Redesigning a minibinder for a Variovorax LysR family protein

The target is a regulatory helix-turn-helix protein of the LysR family from an unclassified Variovorax, possibly just one domain of it.

Target sequence: MHQMNSMDMNLLAALDALLSTGSVSAAAERMHLSAPAMSHTLARIREALGDSVLVRAGRKLIPTPRAQAMREPLRRLMADALLLM

Starting binder: SDPEEIEALVRILFYAFVEFLKNGRSKEDYEKFAEALRAEVAERGITNPRVQSFIERMMEVVEAFIESEDEDD

Predicted structure:
């Protein structure tokens, strides 16, 4: 059973959705996940990167400097992955 | 040109990329990662330019991640 590759690809796709929307609920909707499942996924992303990724600013989530820096390159990476597959 | 081989390669590259993000911290680690990815593609005989571009984009993400950390110093 080799689930590791699928999990890693989904992890990055979820990160792309979170950074694109700035919203756990909107990212969850895009990924066809519940909001609690997406929150759990964000926790996994934080652990993997050693970074908060998104931080609360009032009623919004805003990206950390590291997350903001990777947002555009990650978007392009995910787009290229879809074209290859 | 075999779609199944390309998909398998992309999945392997994503796995290696995530493992690097968990563990790689230095410019040397980044350069070793890039060399390993290019060697894997060459070993498989893959000449698809989109695969080459995909690797370059992976390295752009890594670079952005590392350089942002350096700026916080």
């Amino acid at each position: 059973m080799h689930q590791m590759n699928s999990m890693d690809m989904n992890l990055l796709a979820a990160l792309d959705a979170l950074l694109s929307t700035g919203s756990v609920s909107a990212a969850a909707e895009r990924m066809h996940l519940s909001a609690p499942a997406m929150s759990h996924t964000l926790a996994r992303i934080r652990e993997a990167l050693g970074d908060s990724v998104l931080v609360r600013a009032g009623r919004k989530l805003i990206p950390t400097p590291r997350a903001q820096a990777m947002r555009e390159p990650l978007r392009r990476l995910m787009a290229d992955a879809l074209l290859l597959m | 040109s075999d779609p199944e081989e390309i998909e398998a390669l992309v999945r392997i590259l994503f796995y290696a990329f995530v493992e690097f993000l968990k563990n790689g911290r230095s410019k040397e680690d980044y350069e070793k990662f890039a060399e390993a990815l290019r060697a894997e593609v060459a070993e498989r005989g893959i000449t698809n330019p989109r695969v080459q571009s995909f690797i370059e984009r992976m390295m752009e993400v890594v670079e952005a991640f590392i350089e942002s950390e350096d700026e916080d110093d």

All structures here, and every gain, loss or tie in binding, are computed rather than measured.

Problem: The starting design is the first incumbent, the best binder so far. Its Leu21, in helix 1, rests against target Leu49. What does the replacement L21N do?

Solution: It is predicted to impair binding severely, and no reliable bound arrangement emerges. A polar amide is probably a poor partner for the target's leucine. Leu21 stays.

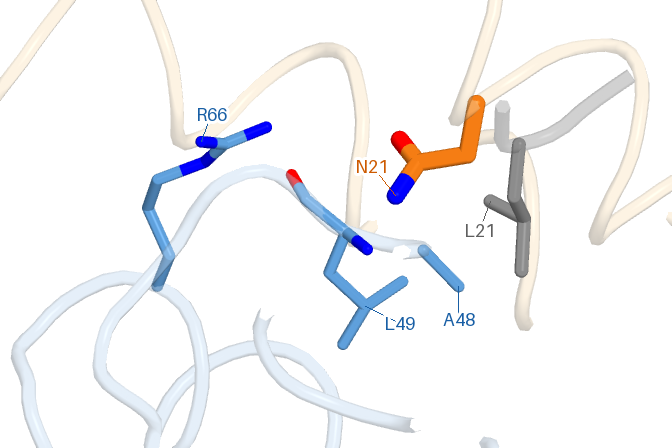
L21N near target Ala48, Leu49 and Arg66, with the old side chain gray, the new one orange and target residues blue. Dashes in these pictures mark polar contacts in a single prediction; the discussion ignores those that don't recur across predictions.

Problem: Binder Glu7, in helix 1, touches target Met85, while Glu60, in helix 3, forms a salt bridge with target Arg76. How do E7R and E60R fare together?

Solution: The pair is expected to hurt and is dropped. Arg7 still touches Met85, but Arg60 only grazes target Pro73. Trading the salt bridge for a like charge may be responsible, though neither replacement is tested alone.

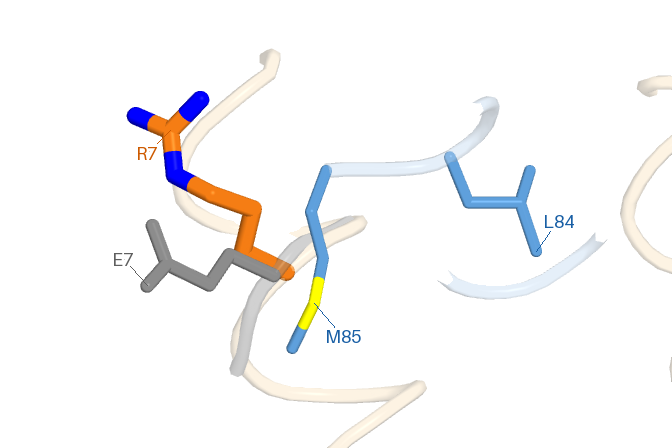
E7R beside target Leu84 and Met85.

Problem: Binder Tyr15, in helix 1, contacts target Met4 and Asp8. Phe54, in helix 3, covers target Leu77, Asp80, Ala81 and Leu84. What follows from Y15S with F54I?

Solution: This variant is a better predicted binder and becomes the incumbent. Ser15 hydrogen bonds to Asp8, and Ile54 keeps the phenylalanine's partners. Binder Ser53 gains a hydrogen bond to Asp80, while Val10 loses target Leu84 and Arg57 packs less against Asp80. Smaller side chains may let these polar groups meet, but the credit cannot be divided between the replacements.

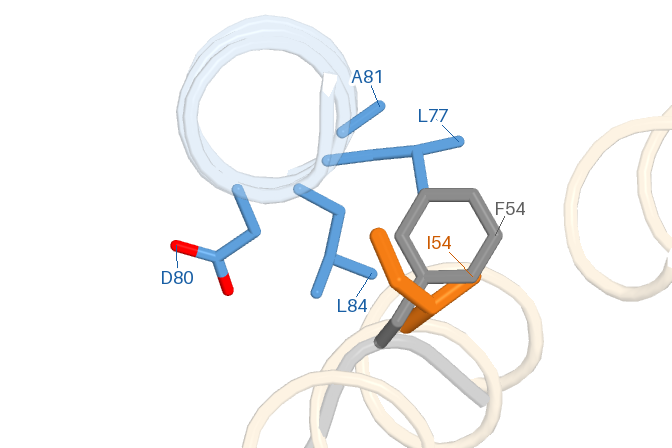
F54I with target Leu77, Asp80, Ala81 and Leu84.

Problem: Binder Leu21 still lies against target Leu49. What happens with the small hydroxyl side chain of L21S?

Solution: Affinity is expected to be sharply reduced, again without a dependable pose. Serine, like asparagine, is polar, which suggests that this spot needs hydrocarbon. The variant is discarded.

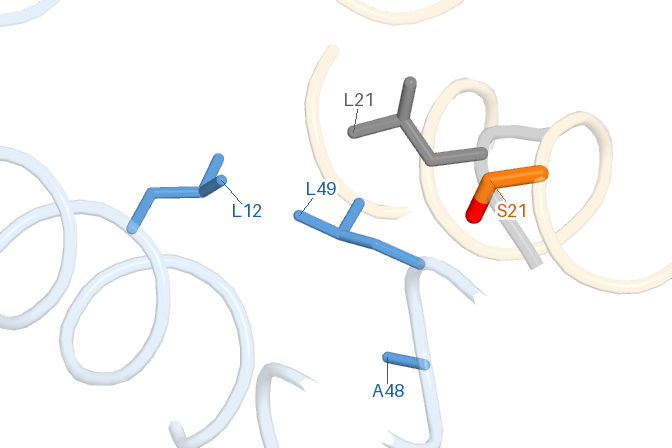
L21S near target Leu12, Ala48 and Leu49.

Problem: L21I puts leucine's isomer at the same contact with target Leu49. How does it compare?

Solution: It is predicted to be neutral, so the incumbent stands. Ile21 keeps the contact. Binder Ile6, Phe17 and Val18 pick up target Ala81, Leu49 and Ala48 respectively, while Phe14 loses target Met9, Leu77 and Met78. Across these variants, nonpolar character at position 21 seems to matter more than exact shape.

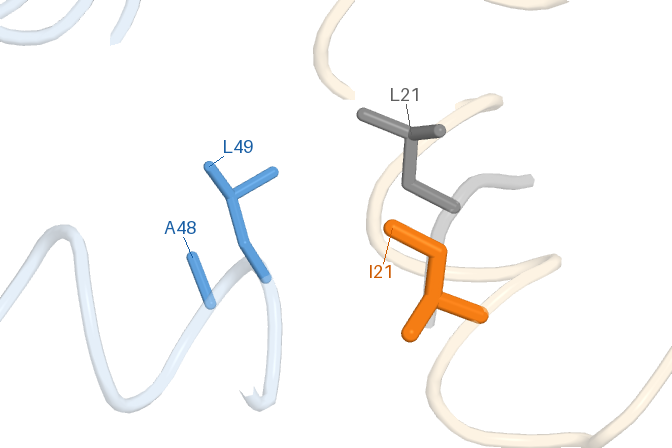
L21I beside target Ala48 and Leu49.

Problem: Binder Val18, in helix 1, touches target Asp8 and Leu12. Val61, in helix 3, meets target Met70, Pro73 and Leu74. What is the effect of V18R with V61F?

Solution: The combination is predicted to be strongly deleterious and is rejected. Arg18 contacts target Asn5 instead of the valine's partners, and Phe61 extends to Leu12. Binder Phe14 loses target Met78 and Ala81, and Glu7 loses Met85. The extra bulk may pry helix 1 out of position, though either replacement could be the cause.

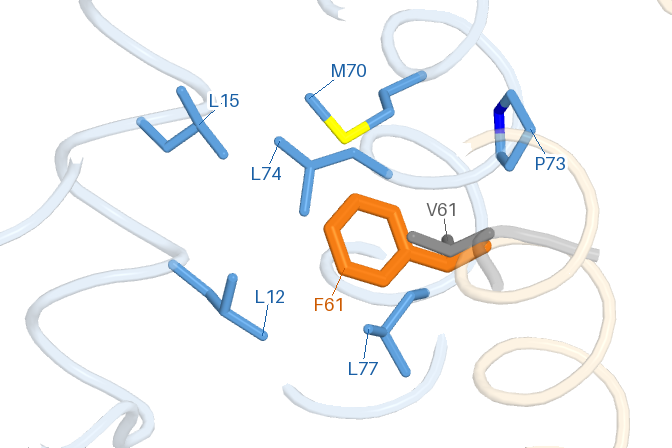
V61F among target Leu12, Leu15, Met70, Pro73, Leu74 and Leu77.

Problem: Binder Phe14, in helix 1, sits among target Met9, Leu12, Leu77, Met78 and Ala81. What does exchanging its ring through F14H do?

Solution: The result is a far poorer predicted binder, and Phe14 is kept. His14 instead touches target Asp8 and hydrogen bonds to the backbone of Asn5. The pose shifts, separating binder Glu7, Phe17 and Val18 from target Met85, Leu77 and Leu12 respectively. The smaller, polar ring apparently cannot anchor the helix in this hydrophobic cluster.

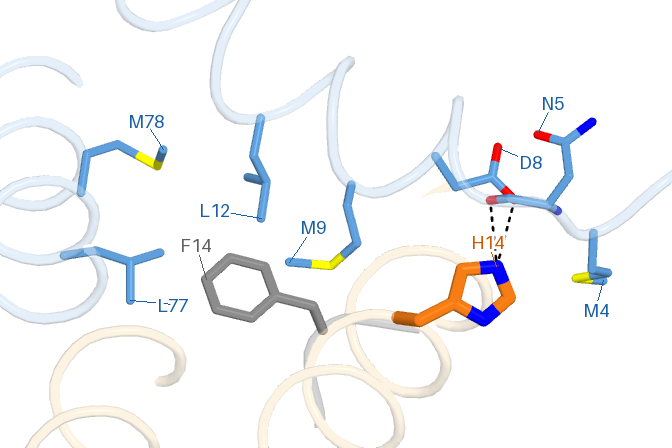
F14H with target Met4, Asn5, Asp8, Met9, Leu12, Leu77 and Met78.

Problem: Early in helix 1, binder Ile6 leans on target Leu84. How does I6M fare?

Solution: Predicted binding is about the same, and the incumbent remains. Met6 has no lasting target contact, but binder Val10 regains Leu84, which may compensate.

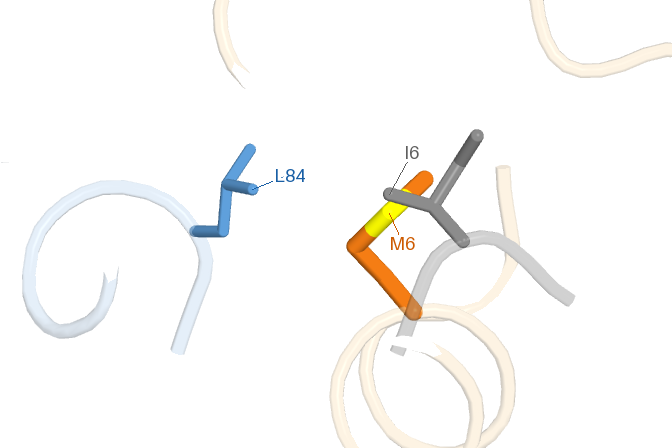
I6M near target Leu84.

Problem: Binder Val51, in helix 3, just brushes target Leu84, and Ser68, in the loop after that helix, touches target Arg66. What comes of V51S with S68Y?

Solution: Together they are expected to reduce affinity, and neither is kept. Ser51 makes no persistent contact, while Tyr68 spreads over target Pro65, Arg66 and Ala69. Binder Phe17 and Val18 gain contacts and Phe14 loses some, but the same shifts accompany the neutral L21I. The contacts leave this result unexplained.

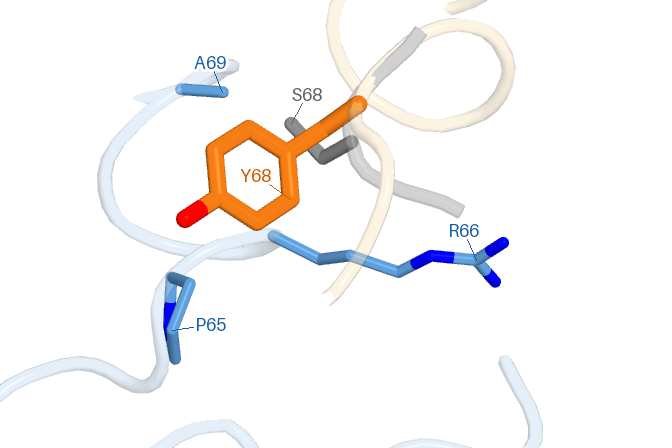
S68Y with target Pro65, Arg66 and Ala69.

Problem: Binder Arg57, in helix 3, lies along target Arg76 and Leu77 and forms a salt bridge with target Asp80. What does R57Y do?

Solution: It is predicted to improve binding, giving a new incumbent. Tyr57 packs against Arg76 and Leu77, and binder Arg50 now contacts Asp80. The gain comes despite losing both the Arg57 salt bridge and the one from binder Glu60 to Arg76. Tyrosine may suit this mixed surface by offering a flat face and a polar tip without placing positive charge beside Arg76.

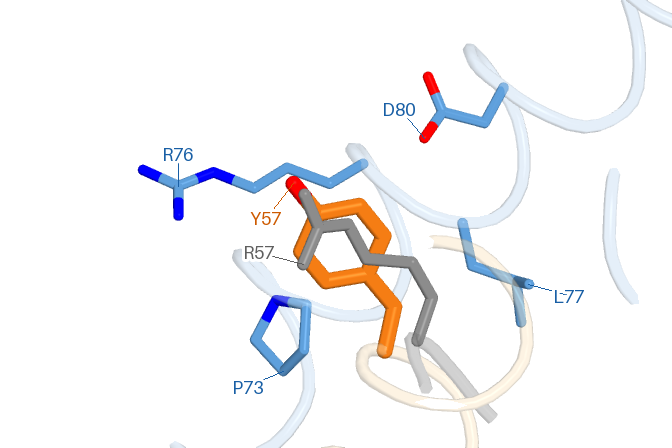
R57Y with target Pro73, Arg76, Leu77 and Asp80.

Problem: Late in helix 3, binder Ala64 touches target Ala69 and Met70. What is the effect of A64I?

Solution: This replacement is expected to enhance affinity and is carried forward. Ile64 keeps both partners and adds packing and a backbone hydrogen bond with target Arg66. Binder Ile54 loses target Leu77, and Ser68 loses Arg66. The larger nonpolar side chain probably fills space that alanine leaves open.

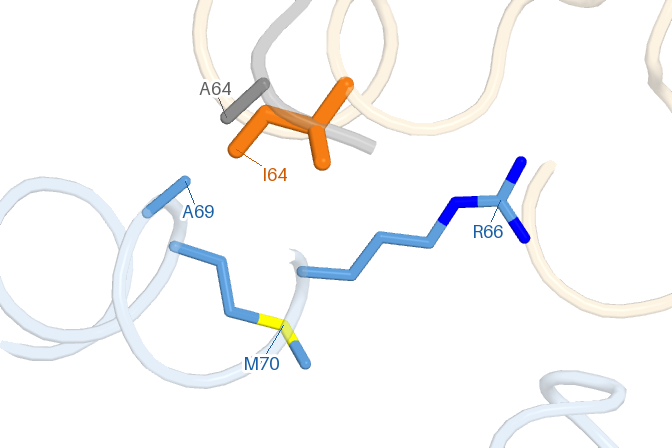
A64I against target Arg66, Ala69 and Met70.

Problem: Binder Ile54 now contacts target Asp80 and Ala81. How does shortening it with I54V turn out?

Solution: No real change in binding is predicted, so Ile54 stays. Val54 touches both residues as well as target Leu77, and binder Val51 reaches target Leu84. Small adjustments seem to make up for the missing carbon.

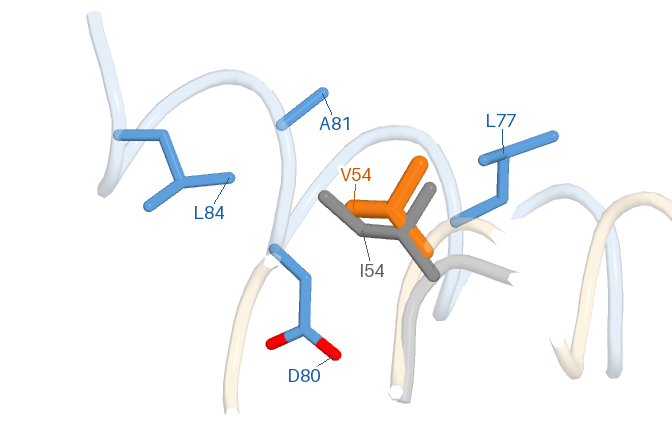
I54V with target Leu77, Asp80, Ala81 and Leu84.

Problem: At the end of helix 3, binder Phe65 nestles against target Leu49, Arg66 and Met70. What follows from F65V?

Solution: It is expected to hurt badly and is set aside. Val65 has no stable contact with the target. Hydrogen bonds from binder Arg25, Ser53 and Ile64 to target Leu49, Asp80 and Arg66 respectively also vanish. Binder Ser68 gains one to Arg66 and Ile54 regains target Leu77, evidently without compensating. Valine is nonpolar but probably too short to span this site.

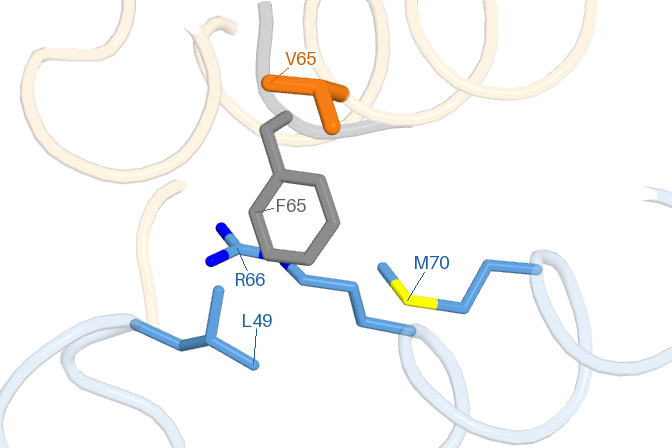
F65V near target Leu49, Arg66 and Met70.

Problem: In the incumbent, the binder's loop residue Ser68 has no consistent target contact. What does S68A do?

Solution: The predicted effect is neutral, and the incumbent is unchanged. Ala68 also stays clear of the target, so the hydroxyl likely contributes little.

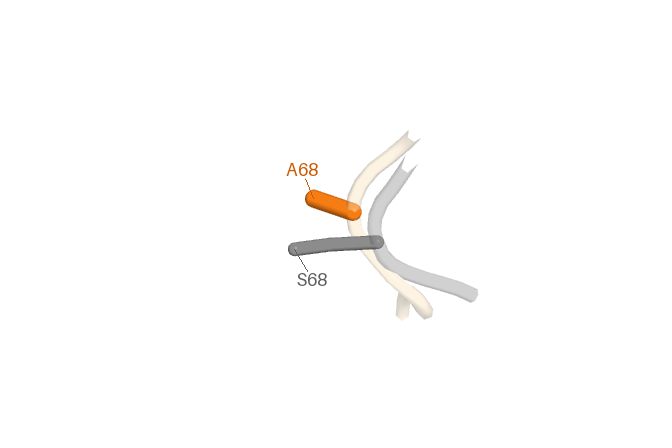
S68A, with no target residue near enough to be drawn.

Problem: I54M offers a longer, flexible side chain where binder Ile54 meets target Asp80 and Ala81. How does it fare?

Solution: It is an equally good predicted binder, and Ile54 is retained. Met54 adds target Leu77 and Leu84 and a backbone hydrogen bond with Asp80, while binder Val51 reaches Leu84. The added contacts bring no evident benefit, and the site seems to accept various aliphatic shapes.

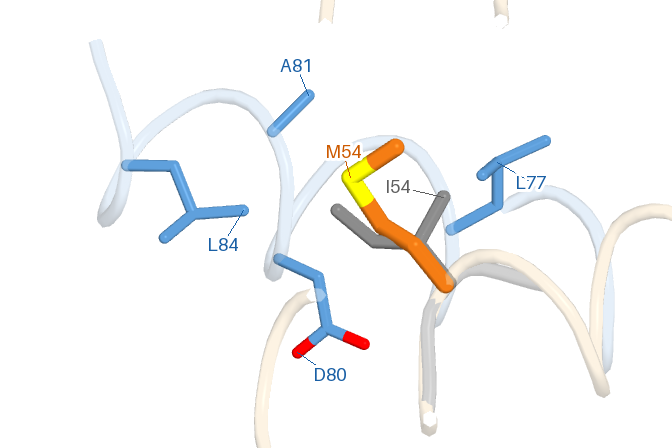
I54M with target Leu77, Asp80, Ala81 and Leu84.

Problem: Binder Tyr57 lies against target Pro73, Arg76 and Leu77. What happens when Y57F removes its hydroxyl?

Solution: Binding is predicted to be greatly impaired, so tyrosine stays. Phe57 touches the same residues, and the contacts do not account for the drop. The hydroxyl may suit the charged surroundings of target Arg76 and Asp80, although no hydrogen bond from it is identified.

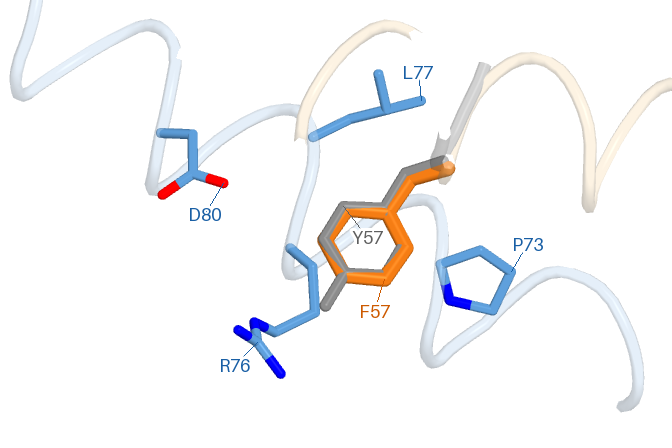
Y57F with target Pro73, Arg76, Leu77 and Asp80.

Problem: Binder Ile64 packs against target Arg66, Ala69 and Met70, with a backbone hydrogen bond to Arg66. What does I64D, an acid near that arginine, do?

Solution: It is predicted to be highly deleterious, yields no trustworthy pose and is dropped. Burying a carboxylate against Ala69 and Met70 probably costs more than any attraction to Arg66 returns, which fits the advantage of isoleucine over alanine.

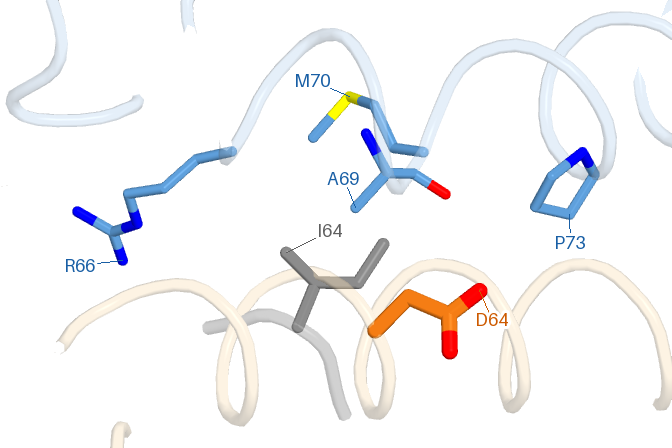
I64D near target Arg66, Ala69, Met70 and Pro73.

Problem: Binder Glu67, in the loop after helix 3, only skims target Arg66. What comes of E67A?

Solution: It is expected neither to help nor to hurt, and the incumbent holds. Ala67 makes no regular contact, and the backbone hydrogen bond between binder Ile64 and Arg66 disappears. Neither that bond nor the glutamate appears essential.

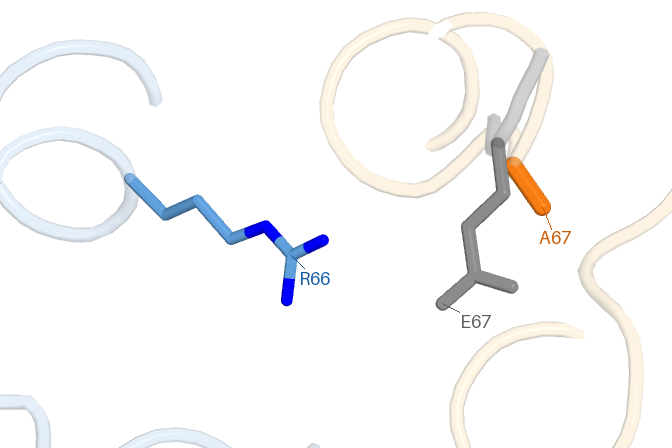
E67A near target Arg66.

The best design overall carries Y15S, F54I, R57Y and A64I. It is a far better predicted binder than the starting design, and its interface is modelled with confidence.

Final binder: SDPEEIEALVRILFSAFVEFLKNGRSKEDYEKFAEALRAEVAERGITNPRVQSIIEYMMEVVEIFIESEDEDD

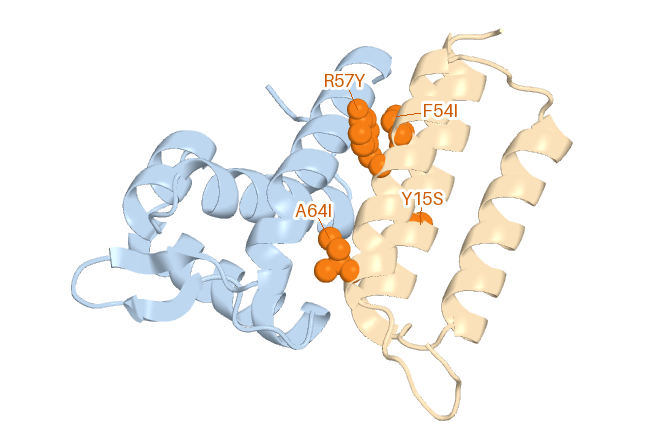
The final complex, with the target pale blue, the binder pale orange and side chains that differ from the start as orange spheres.

The predictions favor a largely hydrophobic face built from binder helices 1 and 3. It needs a large nonpolar ring at position 14 for the target cluster of Met9, Leu12, Leu77, Met78 and Ala81, and leucine or isoleucine at 21 for target Leu49. Phenylalanine at 65 spans target Leu49, Arg66 and Met70, and isoleucine at 64 covers Ala69 and Met70. At 57, beside target Arg76 and Leu77, tyrosine is preferred to both arginine and phenylalanine.

Binder position 54 accepts isoleucine, valine or methionine, and positions 6, 67 and 68 tolerate the single replacements tried. Serine at 15 is supported only in combination with isoleucine at 54.

The predictions argue against polar side chains at binder positions 14 and 21, an acid at 64, shrinking Phe65, and removing the Tyr57 hydroxyl. They also disfavor, as pairs, enlarging Val18 and Val61, reversing the charges of Glu7 and Glu60, and combining Ser51 with Tyr68.